The starting design is an antibody Fv modelled against the autoinducer 2-degrading protein LsrG from Planctomycetota, where it lies across a largely helical surface.

Target sequence: MPQPEFAIAVTFEIKPEFVEQFHARILQQATDSLTKEPGCCQFDVLLDEAVPTTFFLYETYVDAAAFDAHKQTEHFADYDRAVADWVIGKSVRRLKMVSRS

Starting design: VH: DVQLQESGPSLVKPSQTLSLTCSVTGDSITDKFWSWIRKFPGNRLEYMGYVYGETLTYYNPSLKSRISITRDTSKNQYYLDLNSVTTEDTATYYCANTLTAYWGQGTLVTVSA VL: DIVLTQSPATLSVTPGNSVSLSCRASQSVSKVLHWYQQKSHESPRLLIKFASTLVSGIPSRFSGSGSGTDFTLSINSVETEDFGMYFCQQLRGAPSTFGGGTKLEIK

In silico complex, binder last:
Amino acid sequence: MPQPEFAIAVTFEIKPEFVEQFHARILQQATDSLTKEPGCCQFDVLLDEAVPTTFFLYETYVDAAAFDAHKQTEHFADYDRAVADWVIGKSVRRLKMVSRS
Amino acid sequence: DVQLQESGPSLVKPSQTLSLTCSVTGDSITDKFWSWIRKFPGNRLEYMGYVYGETLTYYNPSLKSRISITRDTSKNQYYLDLNSVTTEDTATYYCANTLTAYWGQGTLVTVSA
Amino acid sequence: DIVLTQSPATLSVTPGNSVSLSCRASQSVSKVLHWYQQKSHESPRLLIKFASTLVSGIPSRFSGSGSGTDFTLSINSVETEDFGMYFCQQLRGAPSTFGGGTKLEIK
């Protein structure tokens, strides 16, 4: 298993009428990234227990270049177009992996 | 082997409330989306709405305040209430978990005087 | 609401031949379109999700293509078990909507 050096933490706030579709589409995106991108090491999808319109993604990559490659894939472009109008807000943090347990 | 089964009356009079139950076996309903879809005579399908968790619901605007979808986790059931029905609400009603593509068998409800 | 128009309404085919079923949306739905099969007295069965992703357990003779407003479900070498109704569903807009269906029947 490659040692990831780079991580992405994403928070999405989703319009209530689209939460079901977003849930389905983001799970497909997680599968696509893990199976089609050798540089994607982990792609966790979490739903806020108290606020089920809020999703949290934790993604790890071998390095920042692998994340840049992720954003250039056809499957990412398809996902991005599909969900764009469903999102109220999105925040992204780019992170260096300092240690891994 | 998740199974969904609709139950409730097959005949409802106009202006009354249509109430259906979906019984779910093989999985817990607590952390999943549970939907109602109906099929009118002539094969037209309509997505009615869903419930997720304790507080999140979505209802098709065409049904406005007539629709309510609720659940009872102790019985592993969820419910449809459709108020003030007319003959145009005659349809086969399906309960479904569309994320996992499980559908009930459907139950025909006729709205007639 | 986004209207989905399926054509043809009925398609007669001899088993072994291939067919394509059309679904057209009144506005772009990107690739957020599903295909279902419904046989008589059965519930719908999901075949294709997100325009082209084959659902696990569905035979590989089924495939989907398209984006935006024009979508196609293709069935290579139709088998007798494939006859029935086919529906498309868009989930891009709210509410989600379905097409009127195409009946696939034996020629």

Numbering is sequential along each chain; binder residues are marked VH or VL, and unmarked residues belong to the target. All structures and outcomes here are computed rather than measured, and real binding may differ.

VH surrounds Glu20, hydrogen bonding to it through VH Ser35, Tyr47 and Thr98, while VH Phe33, Tyr52 and Leu56 cover a patch formed by Val19, His23, Leu47 and Pro52. VL rests against Gln21, Arg25 and Gln28 and reaches the acidic Asp78 and Asp85. This design is the initial working design, the reference for each mutant until a better one succeeds it.

The first mutant combines VH Phe33 to His with VL Lys31 to Arg, and the predicted verdict is detrimental. The histidine still lies against Val19, Glu20 and His23, and the arginine keeps the salt bridge to Asp78. Such similar contacts explain little, although a more polar ring may suit Val19 less well.

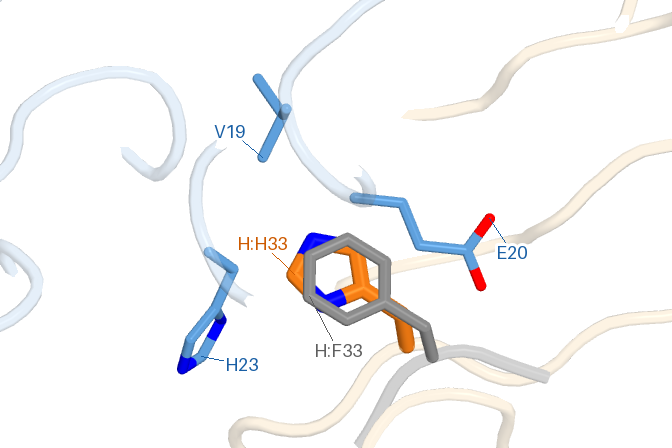
VH Phe33 to His beside Val19, Glu20 and His23, with the old side chain gray, the new one orange and target residues blue. These views use one predicted model apiece and draw its polar contacts as dashes; the text follows the consensus of the predictions, so the two can differ.

With VL Thr53 to Glu and VL Arg92 to Gly, predicted affinity trails that of the working design. Position 53 is peripheral with either side chain, but glycine gives up the arginine's salt bridge to Asp85 and its hydrogen bond to the Ala82 backbone. The binder also shifts, losing hydrogen bonds from VH to Glu20 and Pro16, so the cost may be spread across the interface.

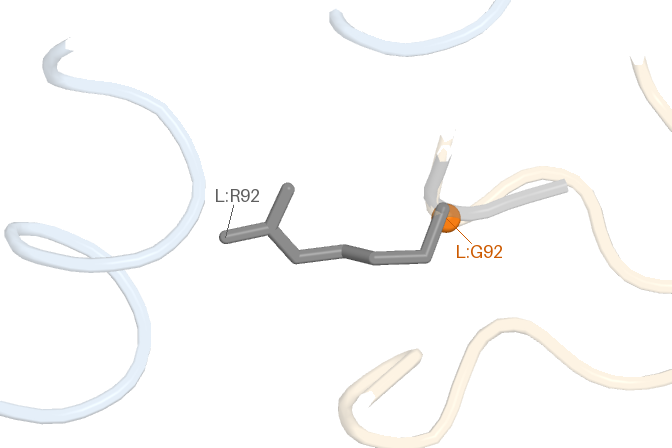
VL Arg92 to Gly, with the old binder laid onto the new pose and no target residue near enough to draw.

The outcome of VH Tyr50 to Asp with VH Tyr58 to Gly is a large predicted loss of binding. These CDR-H2 tyrosines lie against Glu20 and Glu17 respectively, and the former hydrogen bonds to the Pro16 backbone. The mutant cannot be placed reliably, plausibly because both rings are gone and a carboxylate is brought toward an acidic surface.

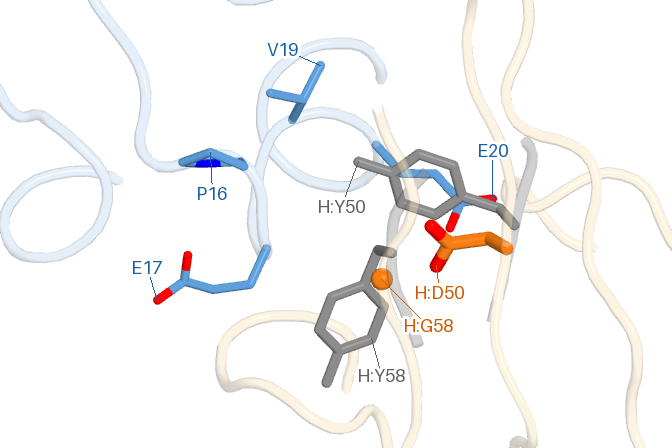
VH Tyr50 to Asp and Tyr58 to Gly, laid onto the earlier pose near Pro16, Glu17, Val19 and Glu20.

If we introduce VH Leu99 to Val and VL Leu91 to Ser, predicted binding holds about steady. The shorter valine keeps Ala24 but no longer reaches Glu20 or His23. Serine loses the packing against Gln21 yet retains the hydrogen bond to it, which comes from the binder's backbone. Both positions appear to tolerate less bulk, and the working design stands.

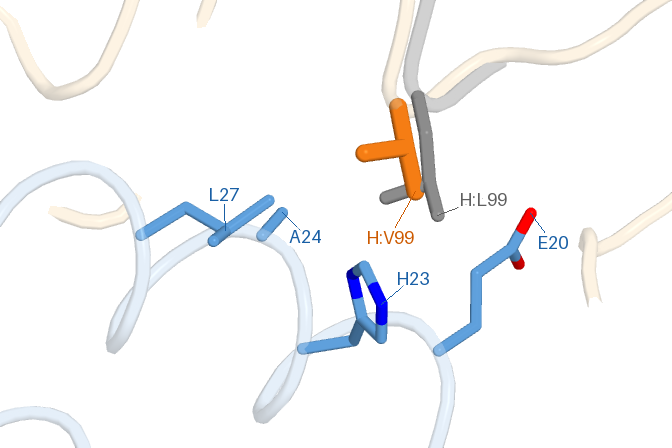
VH Leu99 to Val, with Glu20, His23, Ala24 and Leu27.

Evaluated alone, VL Arg92 to Lys is predicted to be beneficial. Lysine preserves the salt bridge to Asp85 and the backbone hydrogen bond to Trp86, and although it packs less than arginine, it bonds to the backbone of Arg81 as well as Ala82. Its compact ammonium group may fit these carbonyls better. This mutant becomes the working design.

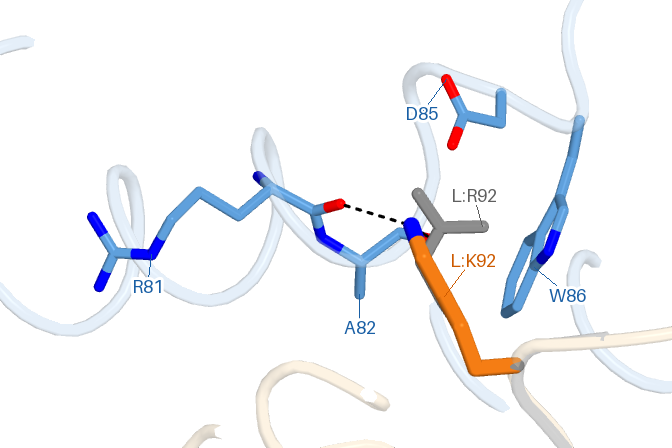
VL Arg92 to Lys, with Arg81, Ala82, Asp85 and Trp86.

When VH Tyr52 to Phe, VL Val32 to Glu and VL Phe50 to Tyr are made together, predicted affinity exceeds that of the working design. VH Phe52 keeps Leu47 and Pro52, while VL Tyr50 stays on Arg25 and Gln28 but leaves Ala24. VL Glu32 exchanges the valine's contact with Trp86 for packing and a salt bridge with Arg25, and the hydrogen bond to Gln21 passes from VL Leu91 to VL Gly93. The new charge pair is an attractive explanation, though not an isolated one. All three replacements are carried forward.

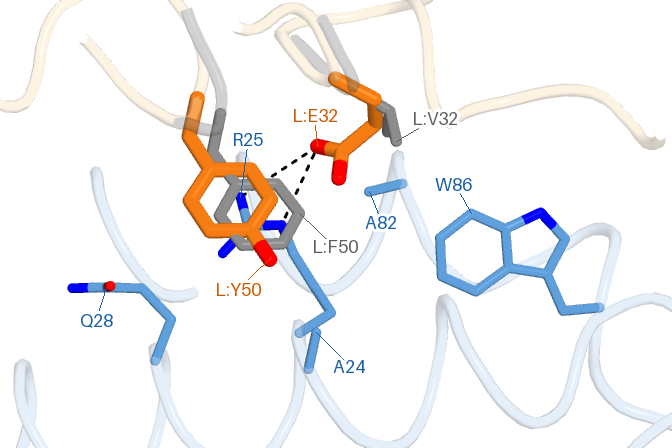
VL Phe50 to Tyr and Val32 to Glu, with Ala24, Arg25, Gln28, Ala82 and Trp86.

Pairing VL Glu32 to Asp with VL Tyr50 to Phe results in a large predicted loss of binding. Phenylalanine regains Ala24, and aspartate still forms the salt bridge but no longer packs against Arg25 or Ala82. The length of glutamate may therefore matter alongside its charge, although the change in contacts is modest for so large an effect.

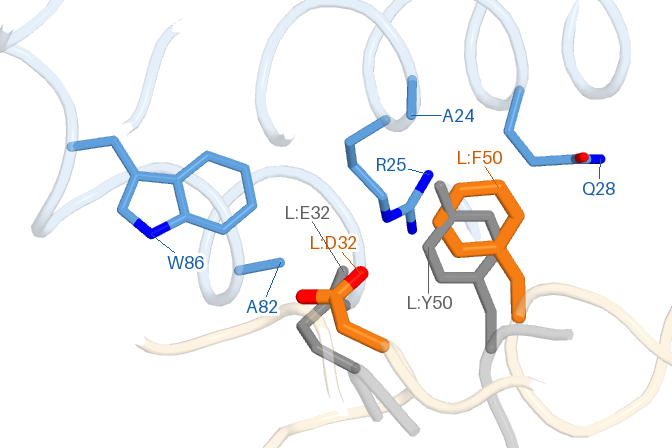
VL Tyr50 to Phe and Glu32 to Asp, with Ala24, Arg25, Gln28, Ala82 and Trp86.

If we introduce VL Ser30 to Ile, VL Tyr50 to Glu and VL Leu91 to Gln, we expect much looser binding. Isoleucine gains contact with Arg81 and glutamine with Gln21, but the glutamate loses Gln28 and forms no salt bridge to Arg25. VL Glu32 also stops packing against Arg25, and VL Lys92 loses its bonds to the Arg81 and Ala82 backbone. The new contacts apparently cannot offset this wider disturbance.

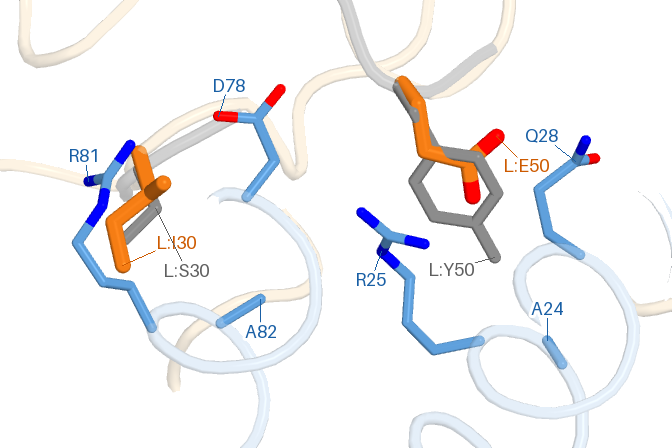
VL Tyr50 to Glu and Ser30 to Ile, with Ala24, Arg25, Gln28, Asp78, Arg81 and Ala82.

For VL Glu32 to Asn with VL Tyr50 to Asp, the predicted verdict is strongly detrimental. No dependable binding arrangement emerges. Arg25 previously had both an acidic partner and a ring beside it, and moving the charge to a short side chain at position 50 probably substitutes for neither.

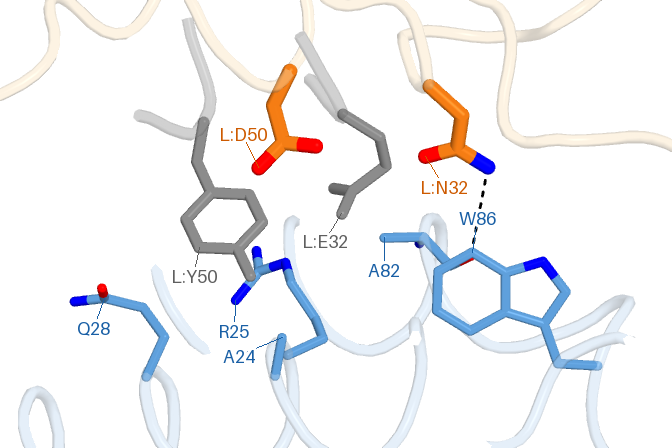
VL Glu32 to Asn and Tyr50 to Asp, with Ala24, Arg25, Gln28, Ala82 and Trp86.

The affinity predicted for VH Leu99 to Phe with VL Tyr50 to Asp falls far below that of the working design. Phenylalanine meets Glu20 in place of His23 and Ala24, and aspartate scarcely reaches Arg25 or Gln28. VL Glu32 again loses its packing on Arg25. Every mutant with an acid at VL position 50 has fared badly, suggesting that a ring serves better there, though each carries other replacements.

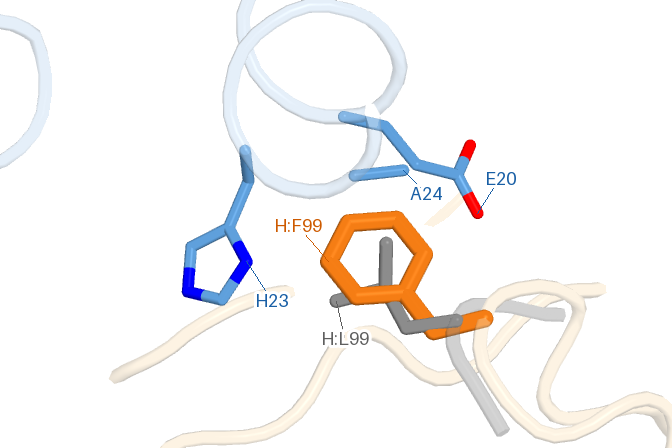
VH Leu99 to Phe, with Glu20, His23 and Ala24.

The outcome of VH Lys32 to Gly with VL Ser96 to Lys is a predicted gain in binding. Neither original residue makes a lasting contact, nor does the glycine, but VL Lys96 reaches from CDR-L3 to form a salt bridge with Glu20 and lie against Gln21. VH Phe52 adds His23, while VH Tyr50 loses its bond to Pro16. Giving the enclosed Glu20 a countercharge is the likeliest benefit, though the glycine could act indirectly. Both replacements enter the working design.

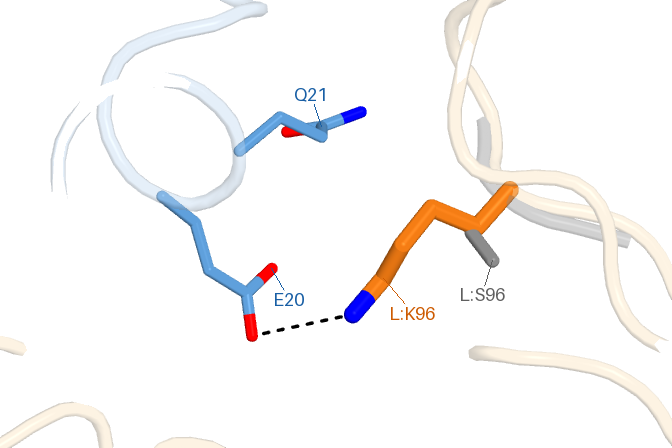
VL Ser96 to Lys, with Glu20 and Gln21.

Introducing VH Phe52 to Met and VH Tyr58 to Asn is expected to loosen binding. Asparagine maintains contact with Glu17, whereas methionine loses His23 and only grazes Leu47. A flat ring seems to span these two residues better than a flexible chain.

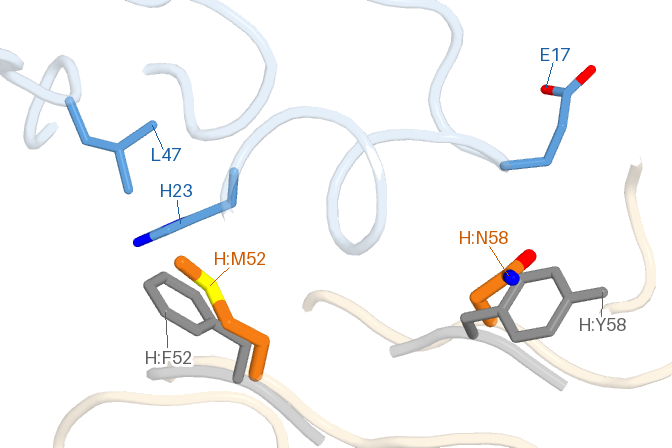
VH Phe52 to Met and Tyr58 to Asn, with Glu17, His23 and Leu47.

Taken together, VL Tyr50 to Phe, VL Leu91 to Ser and VL Lys92 to Gly are predicted to be inconsequential. Phenylalanine recovers Ala24, and position 91 remains marginal. Glycine forfeits the lysine's salt bridge and side-chain hydrogen bonds but keeps the backbone bond to Trp86, and new packing of VL Ser30 on Ala82 and VL Glu32 on Trp86 may compensate. A charge at position 92 is thus dispensable in this setting, and the tolerance of VL Phe50 points tentatively to VL Asp32 as the earlier liability. The working design is unchanged.

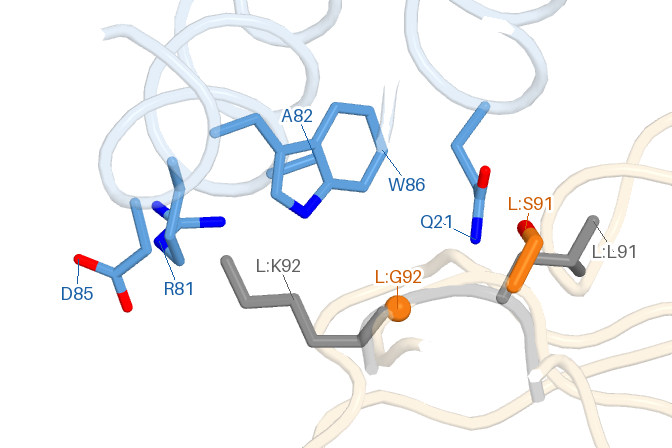
VL Lys92 to Gly and Leu91 to Ser, with Gln21, Arg81, Ala82, Asp85 and Trp86.

With VL Ala94 to Leu alone, predicted affinity drops far below that of the working design. The alanine sits against Glu17 and Phe18, and with leucine the complex can no longer be modelled with confidence. There is probably too little room for a branched side chain against this target loop.

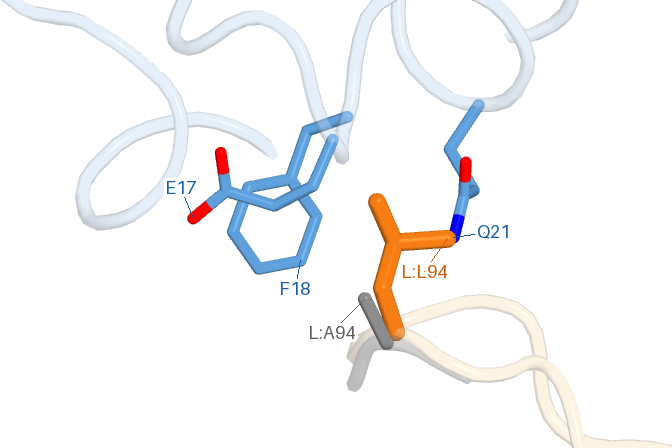
VL Ala94 to Leu, laid onto the earlier pose near Glu17, Phe18 and Gln21.

Combining VH Ser35 to Ala, VH Tyr58 to Phe and VL Tyr50 to Arg gives a predicted loss of binding. The alanine gives up only a faint contact with Glu20, and the phenylalanine keeps Glu17. The arginine still lies along Arg25 and Gln28 but brings its positive charge close to that of Arg25, and VL Glu32 loses its packing there. Repulsion is a plausible contributor.

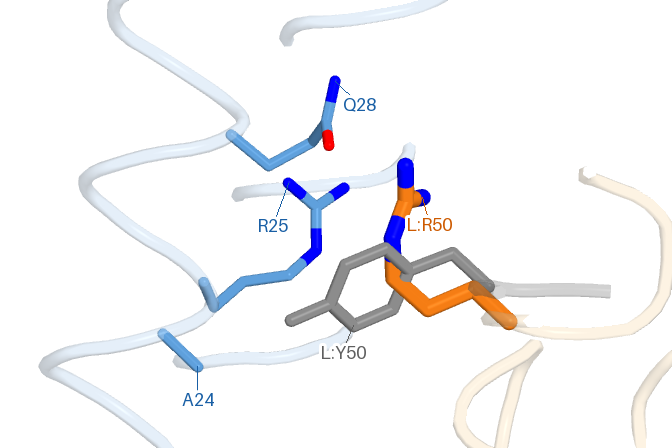
VL Tyr50 to Arg, with Ala24, Arg25 and Gln28.

The best design overall therefore carries VH Gly32 and Phe52 with VL Glu32, Tyr50, Lys92 and Lys96. Its interface is modelled with confidence, and its predicted binding is far better than that of the start.

Final design: VH: DVQLQESGPSLVKPSQTLSLTCSVTGDSITDGFWSWIRKFPGNRLEYMGYVFGETLTYYNPSLKSRISITRDTSKNQYYLDLNSVTTEDTATYYCANTLTAYWGQGTLVTVSA VL: DIVLTQSPATLSVTPGNSVSLSCRASQSVSKELHWYQQKSHESPRLLIKYASTLVSGIPSRFSGSGSGTDFTLSINSVETEDFGMYFCQQLKGAPKTFGGGTKLEIK

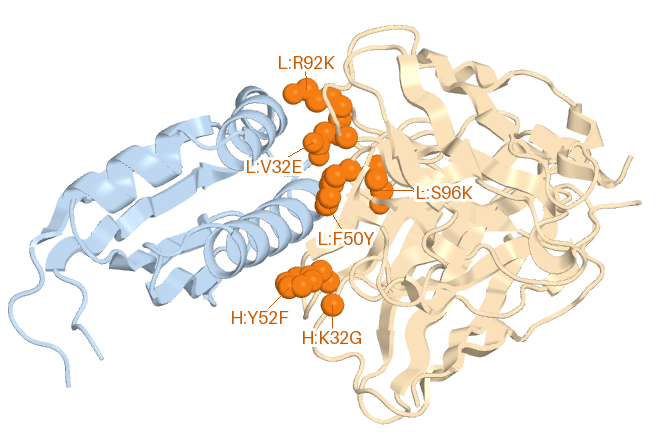
The final complex, with the target pale blue, the binder pale orange and side chains that differ from the start as orange spheres.

For this target, the predictions favor long, oppositely charged partners for two residues of one helix: VL Lys96 for Glu20, supported by hydrogen bonds from VH Tyr47 and Thr98, and VL Glu32 for Arg25. VL Lys31 meets Glu74 and Asp78, and lysine is preferred to arginine at VL position 92 near Asp85, although glycine can be tolerated there. They also favor rings at VH positions 33 and 52 over Val19, His23 and Leu47, at VH positions 50 and 58 by Glu20 and Glu17, and at VL position 50 along Arg25 and Gln28. A modest aliphatic residue suits VH position 99, and VL position 94 should stay small. Bulk at that last site is the clearest thing to avoid; combined replacements also argue against either charge at VL position 50, a shortened side chain at VL position 32, and removing the CDR-H2 rings.